Mutating a minibinder against a RelE/ParE family toxin

The target is a type II toxin-antitoxin system RelE/ParE family toxin from Bacillota.

Target sequence: MKFQIELTERADRDLRNIFLYIALDLGSSKNAEKQVNRLWTAIHSLNELPERYRRYEKEPWYSRGIRIFPIDNYVALYIPYTEEQIVRIVMIMYSGRDISEQLNMV

Starting binder sequence: DKENLINTIAYALRNIEGAYDQVEEIVSKHGDNVSEEARERLKELVEAKDAEEIGKLLAEVLSEDEFKAVIRELMQQ

A model of the two together, with the target as the first chain:
Amino acid sequence: MKFQIELTERADRDLRNIFLYIALDLGSSKNAEKQVNRLWTAIHSLNELPERYRRYEKEPWYSRGIRIFPIDNYVALYIPYTEEQIVRIVMIMYSGRDISEQLNMV
Amino acid sequence: DKENLINTIAYALRNIEGAYDQVEEIVSKHGDNVSEEARERLKELVEAKDAEEIGKLLAEVLSEDEFKAVIRELMQQ
């Protein structure tokens, strides 16, 4: 049973900003491509068994179903909607960032 | 470095929907001293969808800061 992956405008922008940081600030378009491709592939793997990763335990995000998917030095925050068979990718951030702080900014 | 910037904009052109349609306007916005001849050459390369040659042209006519600004705007549509 496969879920459809839906990136929010924020998640799409996050991927573009990760690429830009690695390509322009770190100076490696090759590494930027590799990282974004790994992130893209990983988040699309959520089309199966999207409830396999833990929920974020702080409210209101726990009740909203936010889950945390670690990928390399990043985390993808997402919500599976089982009835609709959609996985919504909410944002993608460096794993050292404060999740609650970032979620409150949206 | 020039090679990194050329590779970066080529990636953006190949992978961002509508990037070829927007690059001339974005270059016009950020390039202070881009000649009419360079703008015409850019138009030809856009029509040919020659991402590498676009990158080489921009490396010739834009400063590094201008080139980065073009890339950032193209990617953050």

All structures and changes in binding described here are computed predictions, not measurements.

Binder Tyr11, in the first helix, rests against target Phe19 and Glu33. Does binding rise after Tyr11Phe? No, it is predicted to stay flat, and the starting design remains the running best. Phenylalanine meets the same two residues, which suggests that the tyrosine hydroxyl adds little.

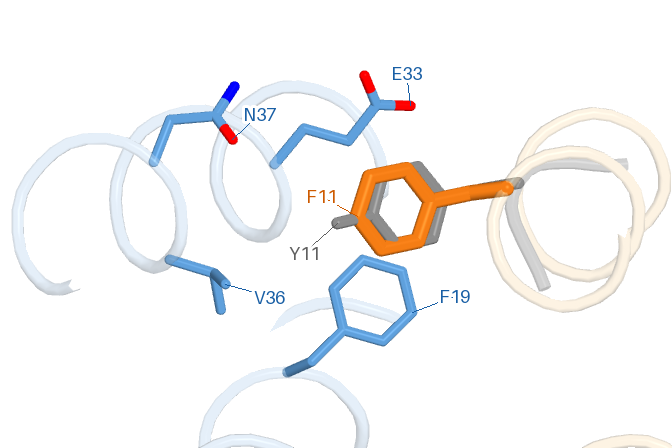
Tyr11Phe, with the old side chain in gray, the new one in orange, and target Phe19, Glu33, Val36 and Asn37 in blue. Dashes in these pictures mark polar contacts in a single prediction; the discussion ignores those that don't recur across predictions.

In the fifth helix, binder Gln76 hydrogen-bonds to target Asn17 and lies against Leu20. Could Gln76Arg cost the binder some of its grip? No, the predicted grip stays about as before, and the mutation is not kept. Arginine only grazes target Arg16, so the glutamine contacts it gives up seem to be worth little.

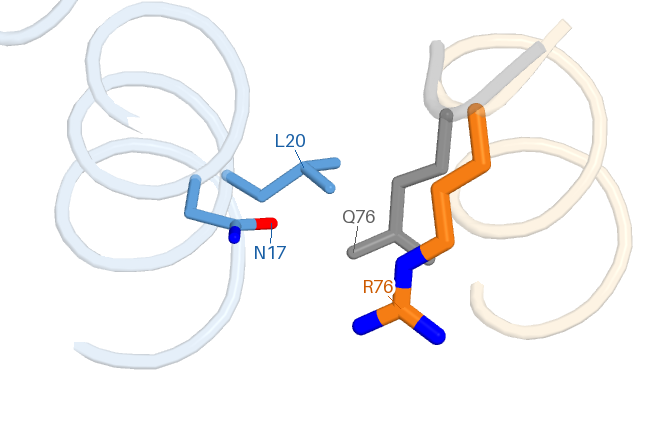
Gln76Arg beside target Asn17 and Leu20.

Binder Asn4, in the first helix, hydrogen-bonds to the backbone of target Ala23 and Ser29 and nestles against the target's loop at Gly27. Would Asn4Ser strengthen the binder's hold? No, it is predicted to weaken it greatly, and Asn4 stays. The mutant cannot be placed reliably on the target. Serine may be too short to bridge the backbone groups that the asparagine amide reaches.

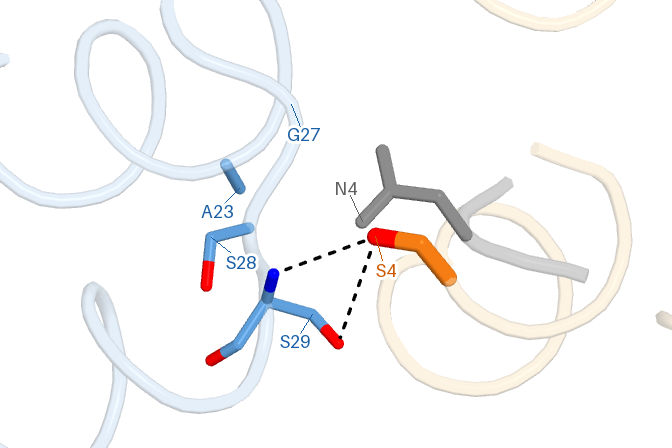
Asn4Ser with target Ala23, Gly27, Ser28 and Ser29.

Asn4Gln keeps the amide that bonds to the backbone of target Ala23 and Ser29, but moves it one carbon farther out. Is complex formation favoured or disfavoured? It is disfavoured in the prediction, and the mutant is dropped. Its position on the target is uncertain, but a plausible reading is that the site requires a particular reach as well as an amide.

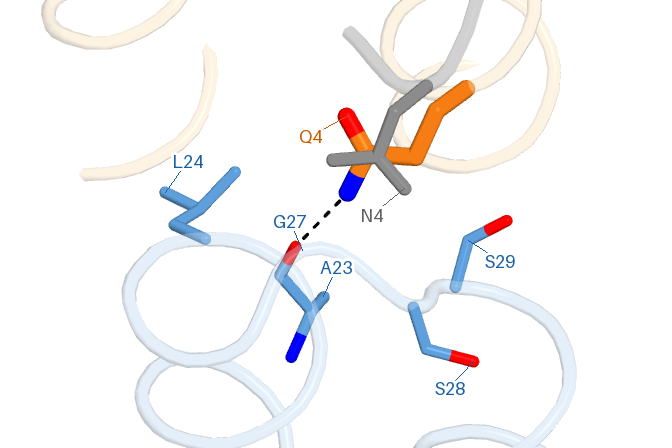
Asn4Gln with target Ala23, Leu24, Gly27, Ser28 and Ser29.

Binder Asn4 bonds to the target backbone, and binder Ile16, in a loop, leans on target Arg16. In the fifth helix, Lys68 brushes target Leu24, while Arg72 lies against that leucine and forms a salt bridge with target Asp25. How do Asn4Ile, Ile16Met, Lys68Arg and Arg72Phe together alter recognition? Predicted recognition worsens sharply, and none is kept. No dependable arrangement emerges. Losing the amide and the salt bridge could both matter, though their effects cannot be separated.

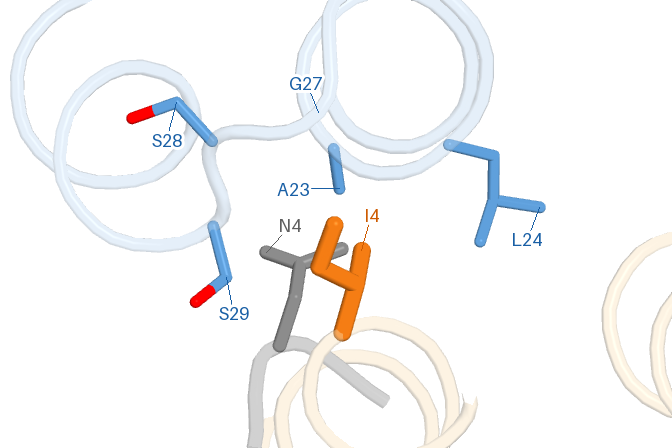
Asn4Ile, one mutation of this set, with target Ala23, Leu24, Gly27, Ser28 and Ser29.

Binder Gln76 still bonds to target Asn17 and touches Leu20. Does binding rise after Gln76Leu? Yes, predicted binding rises, and this mutant becomes the running best. Leucine gives up the hydrogen bond and keeps the contact with target Leu20. A nonpolar partner probably suits that leucine better, while an exposed hydrogen bond may gain little because water can supply the same thing.

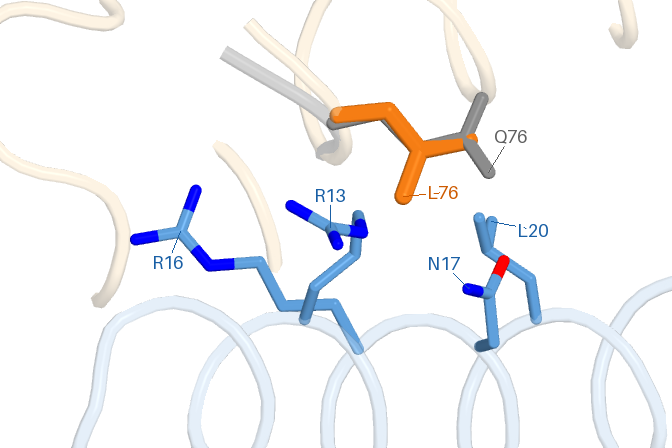
Gln76Leu among target Arg13, Arg16, Asn17 and Leu20.

Binder Thr8, in the first helix, sits against target Phe19. Could Thr8Ala loosen the binder's grip? No, the modelled grip tightens, and Ala8 joins Leu76 in the running best. Alanine still touches Phe19, and binder Asn4 gains a hydrogen bond to target Ser29. The smaller residue may let the helix settle more comfortably, and alanine also favours helical structure more than threonine does.

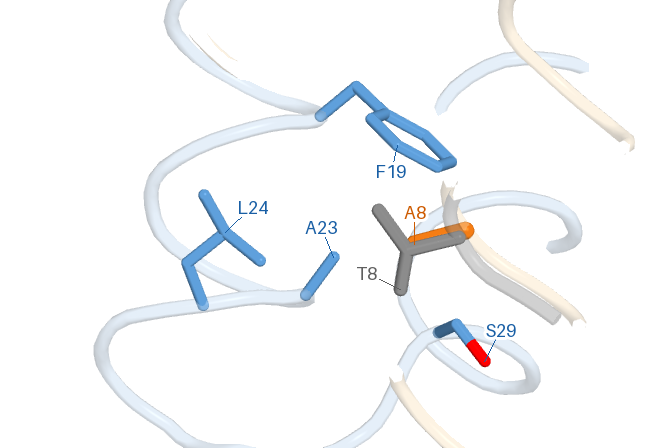
Thr8Ala with target Phe19, Ala23, Leu24 and Ser29.

In the binder's first helix, Leu5 skims target Leu24, Ala8 meets Phe19, and Tyr11 meets Phe19 and Glu33. Binder Arg72 engages target Leu24 and Asp25. Would Leu5Ala, Ala8Arg, Tyr11Phe and Arg72Gln strengthen the hold? No, the computed hold is far weaker, and the set is discarded. The new contacts cannot be trusted. Since Tyr11Phe alone is neutral, likelier causes include crowding by arginine at position 8 and the loss of the salt bridge.

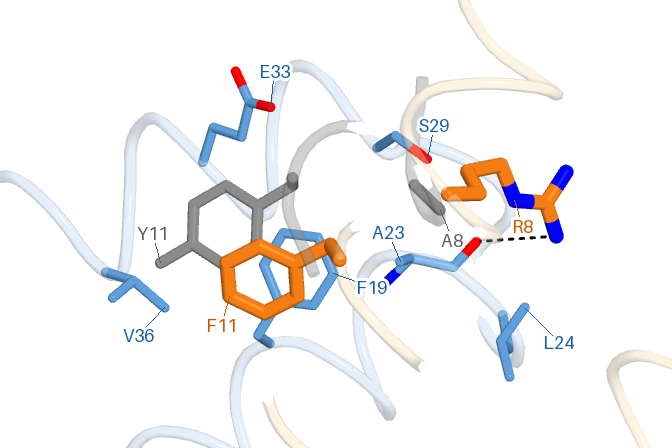
Ala8Arg and Tyr11Phe with target Phe19, Ala23, Leu24, Ser29, Glu33 and Val36.

Binder Asn4 bonds to target Ala23 and Ser29, its neighbours Leu5 and Asn7 lightly touch target Leu24 and Ser29 respectively, and binder Arg72 pairs with target Asp25. Do Asn4Val, Leu5Ala, Asn7Leu and Arg72Lys favour or disfavour the complex? They are predicted to disfavour it strongly, so the running best stands. The mutant finds no convincing placement. Lysine preserves the positive charge, whereas valine's side chain cannot hydrogen-bond, making position 4 a reasonable but unproven suspect.

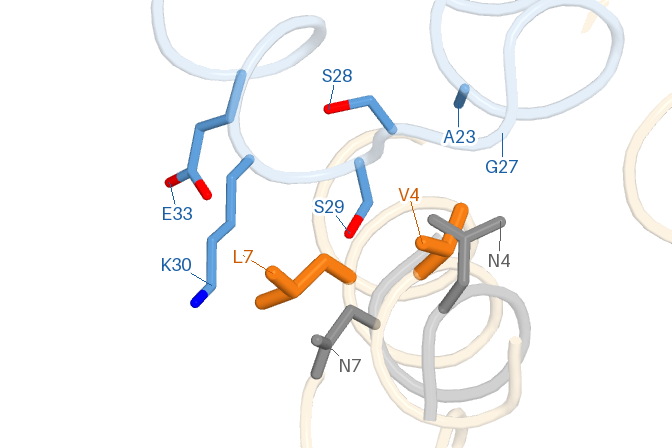
Asn4Val and Asn7Leu with target Ala23, Gly27, Ser28, Ser29, Lys30 and Glu33.

Asp1, at the binder's amino terminus, has no lasting contact with the target. How does Asp1Ser alter recognition? Predicted recognition is essentially unchanged, and Asp1 stays. Serine makes no stable contact either, which probably explains why removing the charge matters so little.

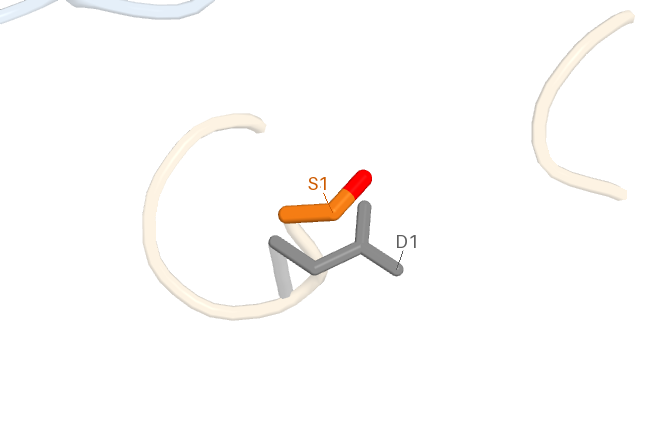
Asp1Ser, with no target residue near enough to be drawn.

Binder Tyr11 continues to rest on target Phe19 and Glu33. With Ala8 and Leu76 in place, does binding rise after Tyr11Phe? No, computed binding again stays level, and tyrosine is retained. Phenylalanine keeps both contacts, supporting the idea that either aromatic ring serves here.

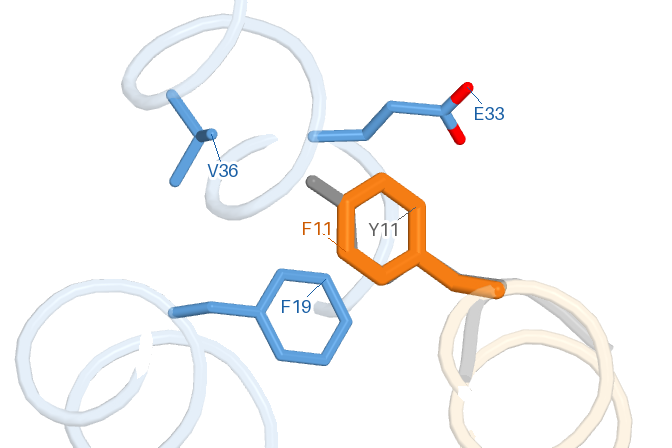
Tyr11Phe beside target Phe19, Glu33 and Val36.

Binder Asn4 bonds to target Ala23 and Ser29, Tyr11 covers target Phe19 and Glu33, Ile16 touches target Arg16, and Arg72 engages target Leu24 and Asp25. Could Asn4Gln, Tyr11Lys, Ile16Asp and Arg72Lys cost the binder some grip? Yes, the predicted grip loosens greatly, and none is carried forward. How this mutant would sit is unclear. Asn4Gln is already unfavourable alone, and stripping nonpolar surface from positions 11 and 16 may add to the damage.

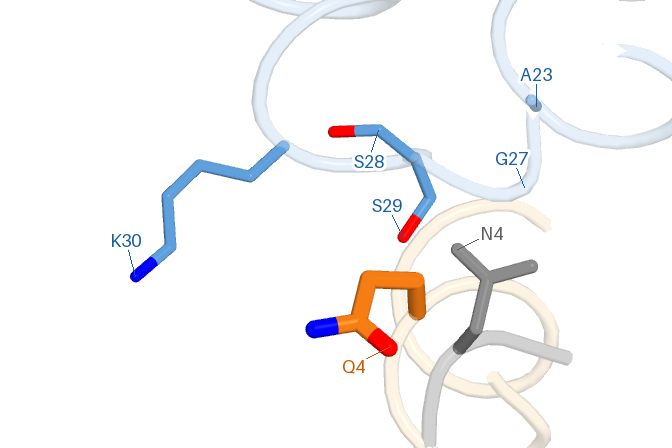
Asn4Gln with target Ala23, Gly27, Ser28, Ser29 and Lys30, the mutant being laid onto the earlier design's pose.

Binder Ile71, in the fifth helix, presses against target Leu24. Would Ile71Glu strengthen binding? No, binding is expected to be much weaker, and Ile71 stays. The mutant has no well-defined place on the target. Glutamate would put a charge against a nonpolar surface, where shedding its water is probably costly.

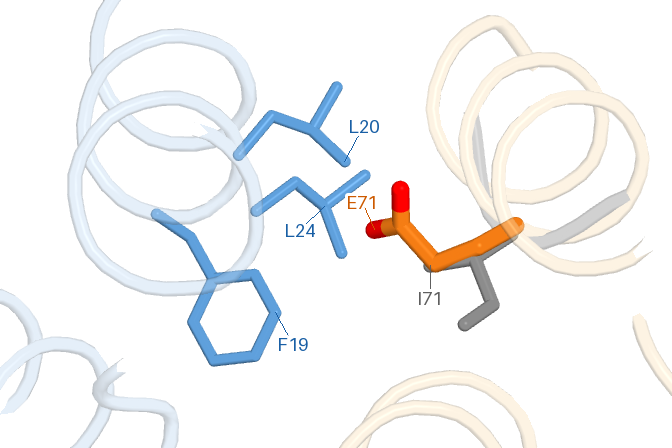
Ile71Glu, superimposed on the earlier design's pose, with target Phe19, Leu20 and Leu24.

Binder Tyr11 contacts target Phe19 and Glu33, while Gln22, Val61 and Leu74, in the binder's second, fourth and fifth helices, make no persistent target contact. Is complex formation favoured or disfavoured by Tyr11Phe, Gln22Asn, Val61Thr and Leu74Val? It is predicted to be favoured, and all four enter the running best. Phe11 keeps the same partners, the other three still lack stable contacts, and the backbone of binder Gln77 gains a hydrogen bond to target Arg16. A subtle shift in the binder's own packing is possible, but the mutated residues' contacts do not explain the gain, and no single mutation can be credited.

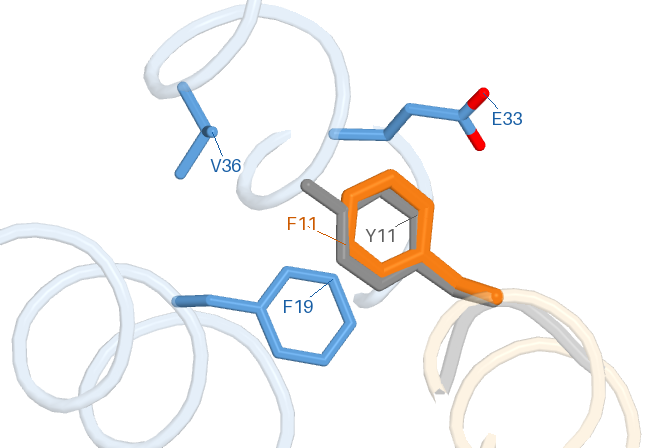
Tyr11Phe, one mutation of this set, with target Phe19, Glu33 and Val36.

Binder Asn4 bonds to target Ala23 and Ser29, and binder Ala8, Ile16 and Lys68 lie against target Phe19, Arg16 and Leu24 respectively. How do Asn4Gly, Ala8Val, Ile16Glu and Lys68Leu alter recognition? Modelled recognition becomes far worse, and the set is dropped. No reliable picture of the complex results. Glycine removes the amide and tends to destabilise helices, while valine restores a branched side chain at position 8. Either could contribute, as could the other two mutations.

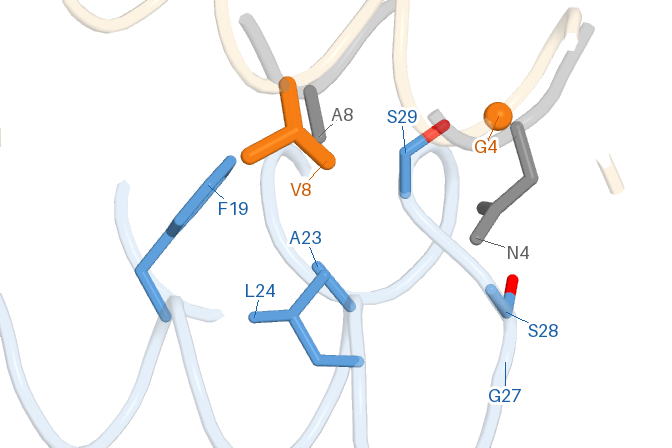
Ala8Val and Asn4Gly with target Phe19, Ala23, Leu24, Gly27, Ser28 and Ser29.

Binder Met75, in the fifth helix, fits against target Arg16, Phe19 and Leu20, and its backbone hydrogen-bonds to Arg16. Does binding rise after Met75Phe? No, predicted binding falls, and methionine stays. Phenylalanine retains these contacts, but the bond from binder Gln77 to target Arg16 disappears. The rigid ring may fit less easily than flexible methionine and nudge the end of the chain aside.

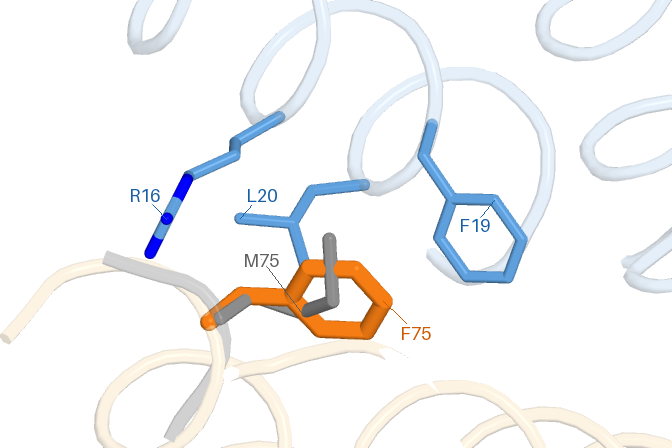
Met75Phe against target Arg16, Phe19 and Leu20.

Binder Ala8 touches target Phe19, one helical turn from binder Asn4. Could Ala8Asp cost the binder some of its hold? Yes, the predicted loss is large, and alanine is retained. Aspartate still touches Phe19 and adds a hydrogen bond to target Ser29. However, Asn4, though now resting against Ser29, loses its bonds to the backbone of target Ala23 and Ser29 and its contact with Gly27. The new bond seems a poor exchange for dislodging Asn4, and a charge beside Phe19 may also be costly.

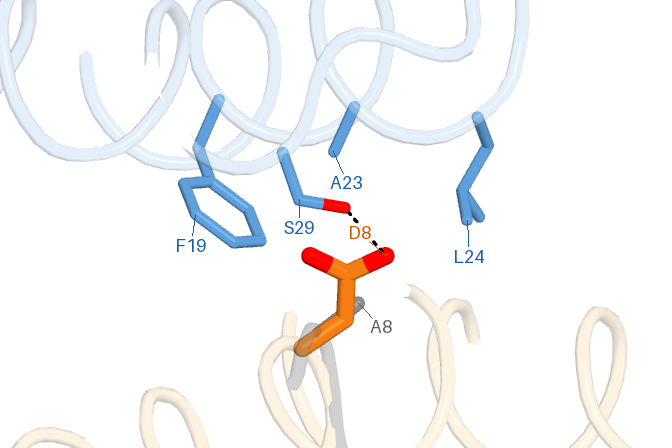
Ala8Asp with target Phe19, Ala23, Leu24 and Ser29.

Binder Ile71 has target Leu24 as its partner. Would Ile71Met strengthen the grip? No, the computed grip weakens, and the running best is unchanged. Methionine reaches target Phe19 and Leu20 as well as Leu24. Elsewhere, binder Asn4 picks up target Ser28 and the Leu76 backbone bonds to target Arg13, while Gln77 loses its bond to target Arg16. The wider contacts do not account for the decline, although compact isoleucine may simply fit with less rearrangement.

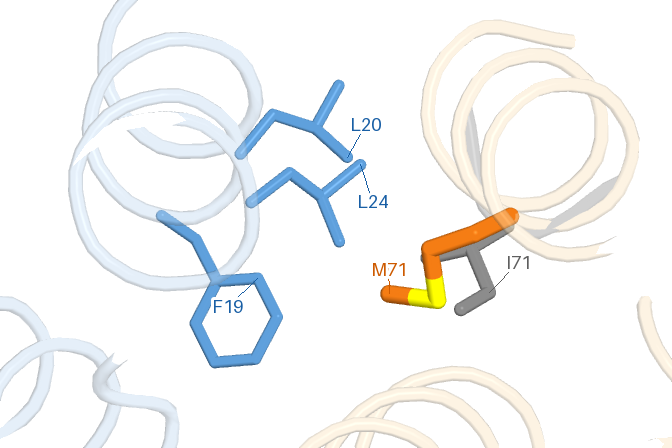
Ile71Met with target Phe19, Leu20 and Leu24.

Binder Lys56, in the fourth helix, does not consistently touch the target. Is complex formation favoured or disfavoured by Lys56Glu? Neither, as predicted formation is about the same, and lysine stays. Glutamate is no more involved, so the charge reversal probably lies too far from the interface to matter.

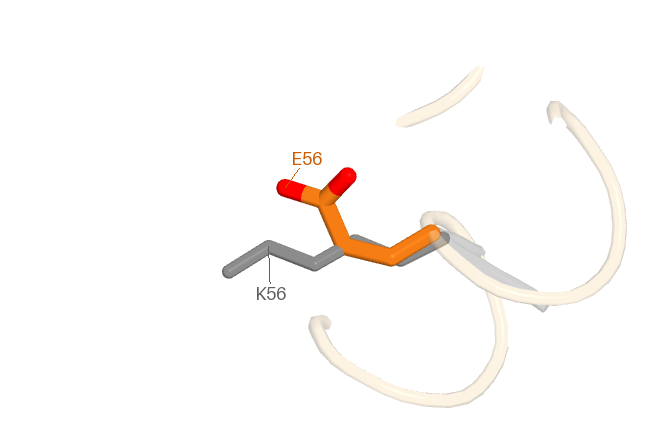
Lys56Glu, with no target residue close enough to show.

The best design overall carries Thr8Ala, Tyr11Phe, Gln22Asn, Val61Thr, Leu74Val and Gln76Leu. It is predicted to bind far better than the starting design, and its interface is modelled with confidence.

Final binder sequence: DKENLINAIAFALRNIEGAYDNVEEIVSKHGDNVSEEARERLKELVEAKDAEEIGKLLAETLSEDEFKAVIREVMLQ

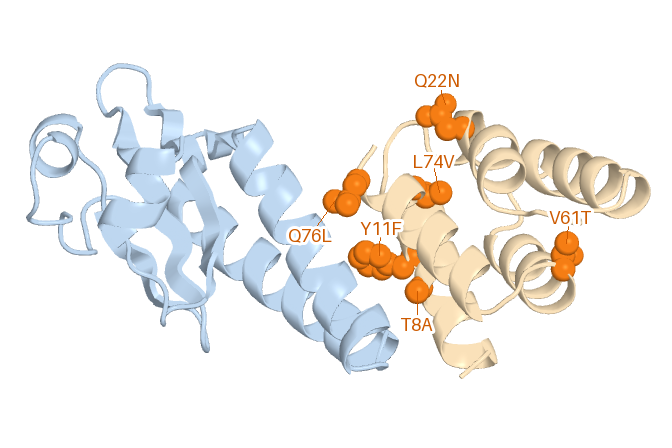
The whole final complex, with the target in pale blue, the binder in pale orange, and side chains that differ from the start as orange spheres.

The predictions favour a binder that combines a precise polar anchor with well-fitted cover for target Phe19, Leu20 and Leu24. The anchor is binder Asn4, which bonds to the backbone of target Ala23 and Ser29, and neither serine nor glutamine can stand in for it. Along the same helix, they favour a small, uncharged alanine at position 8 and accept either tyrosine or phenylalanine at position 11.

In the binder's fifth helix, they favour nonpolar side chains of particular shapes: isoleucine at 71, methionine at 75 and leucine at 76. The best design also has Ile16 and the Gln77 backbone against target Arg16, Lys68 against target Leu24, and Arg72 paired with target Asp25, though none of these positions is tested alone. The changes to avoid are replacing Asn4, putting an acidic residue at 8 or 71, and placing a phenylalanine ring at 75. Added contacts need not improve predicted binding, particularly when they disturb those already in place.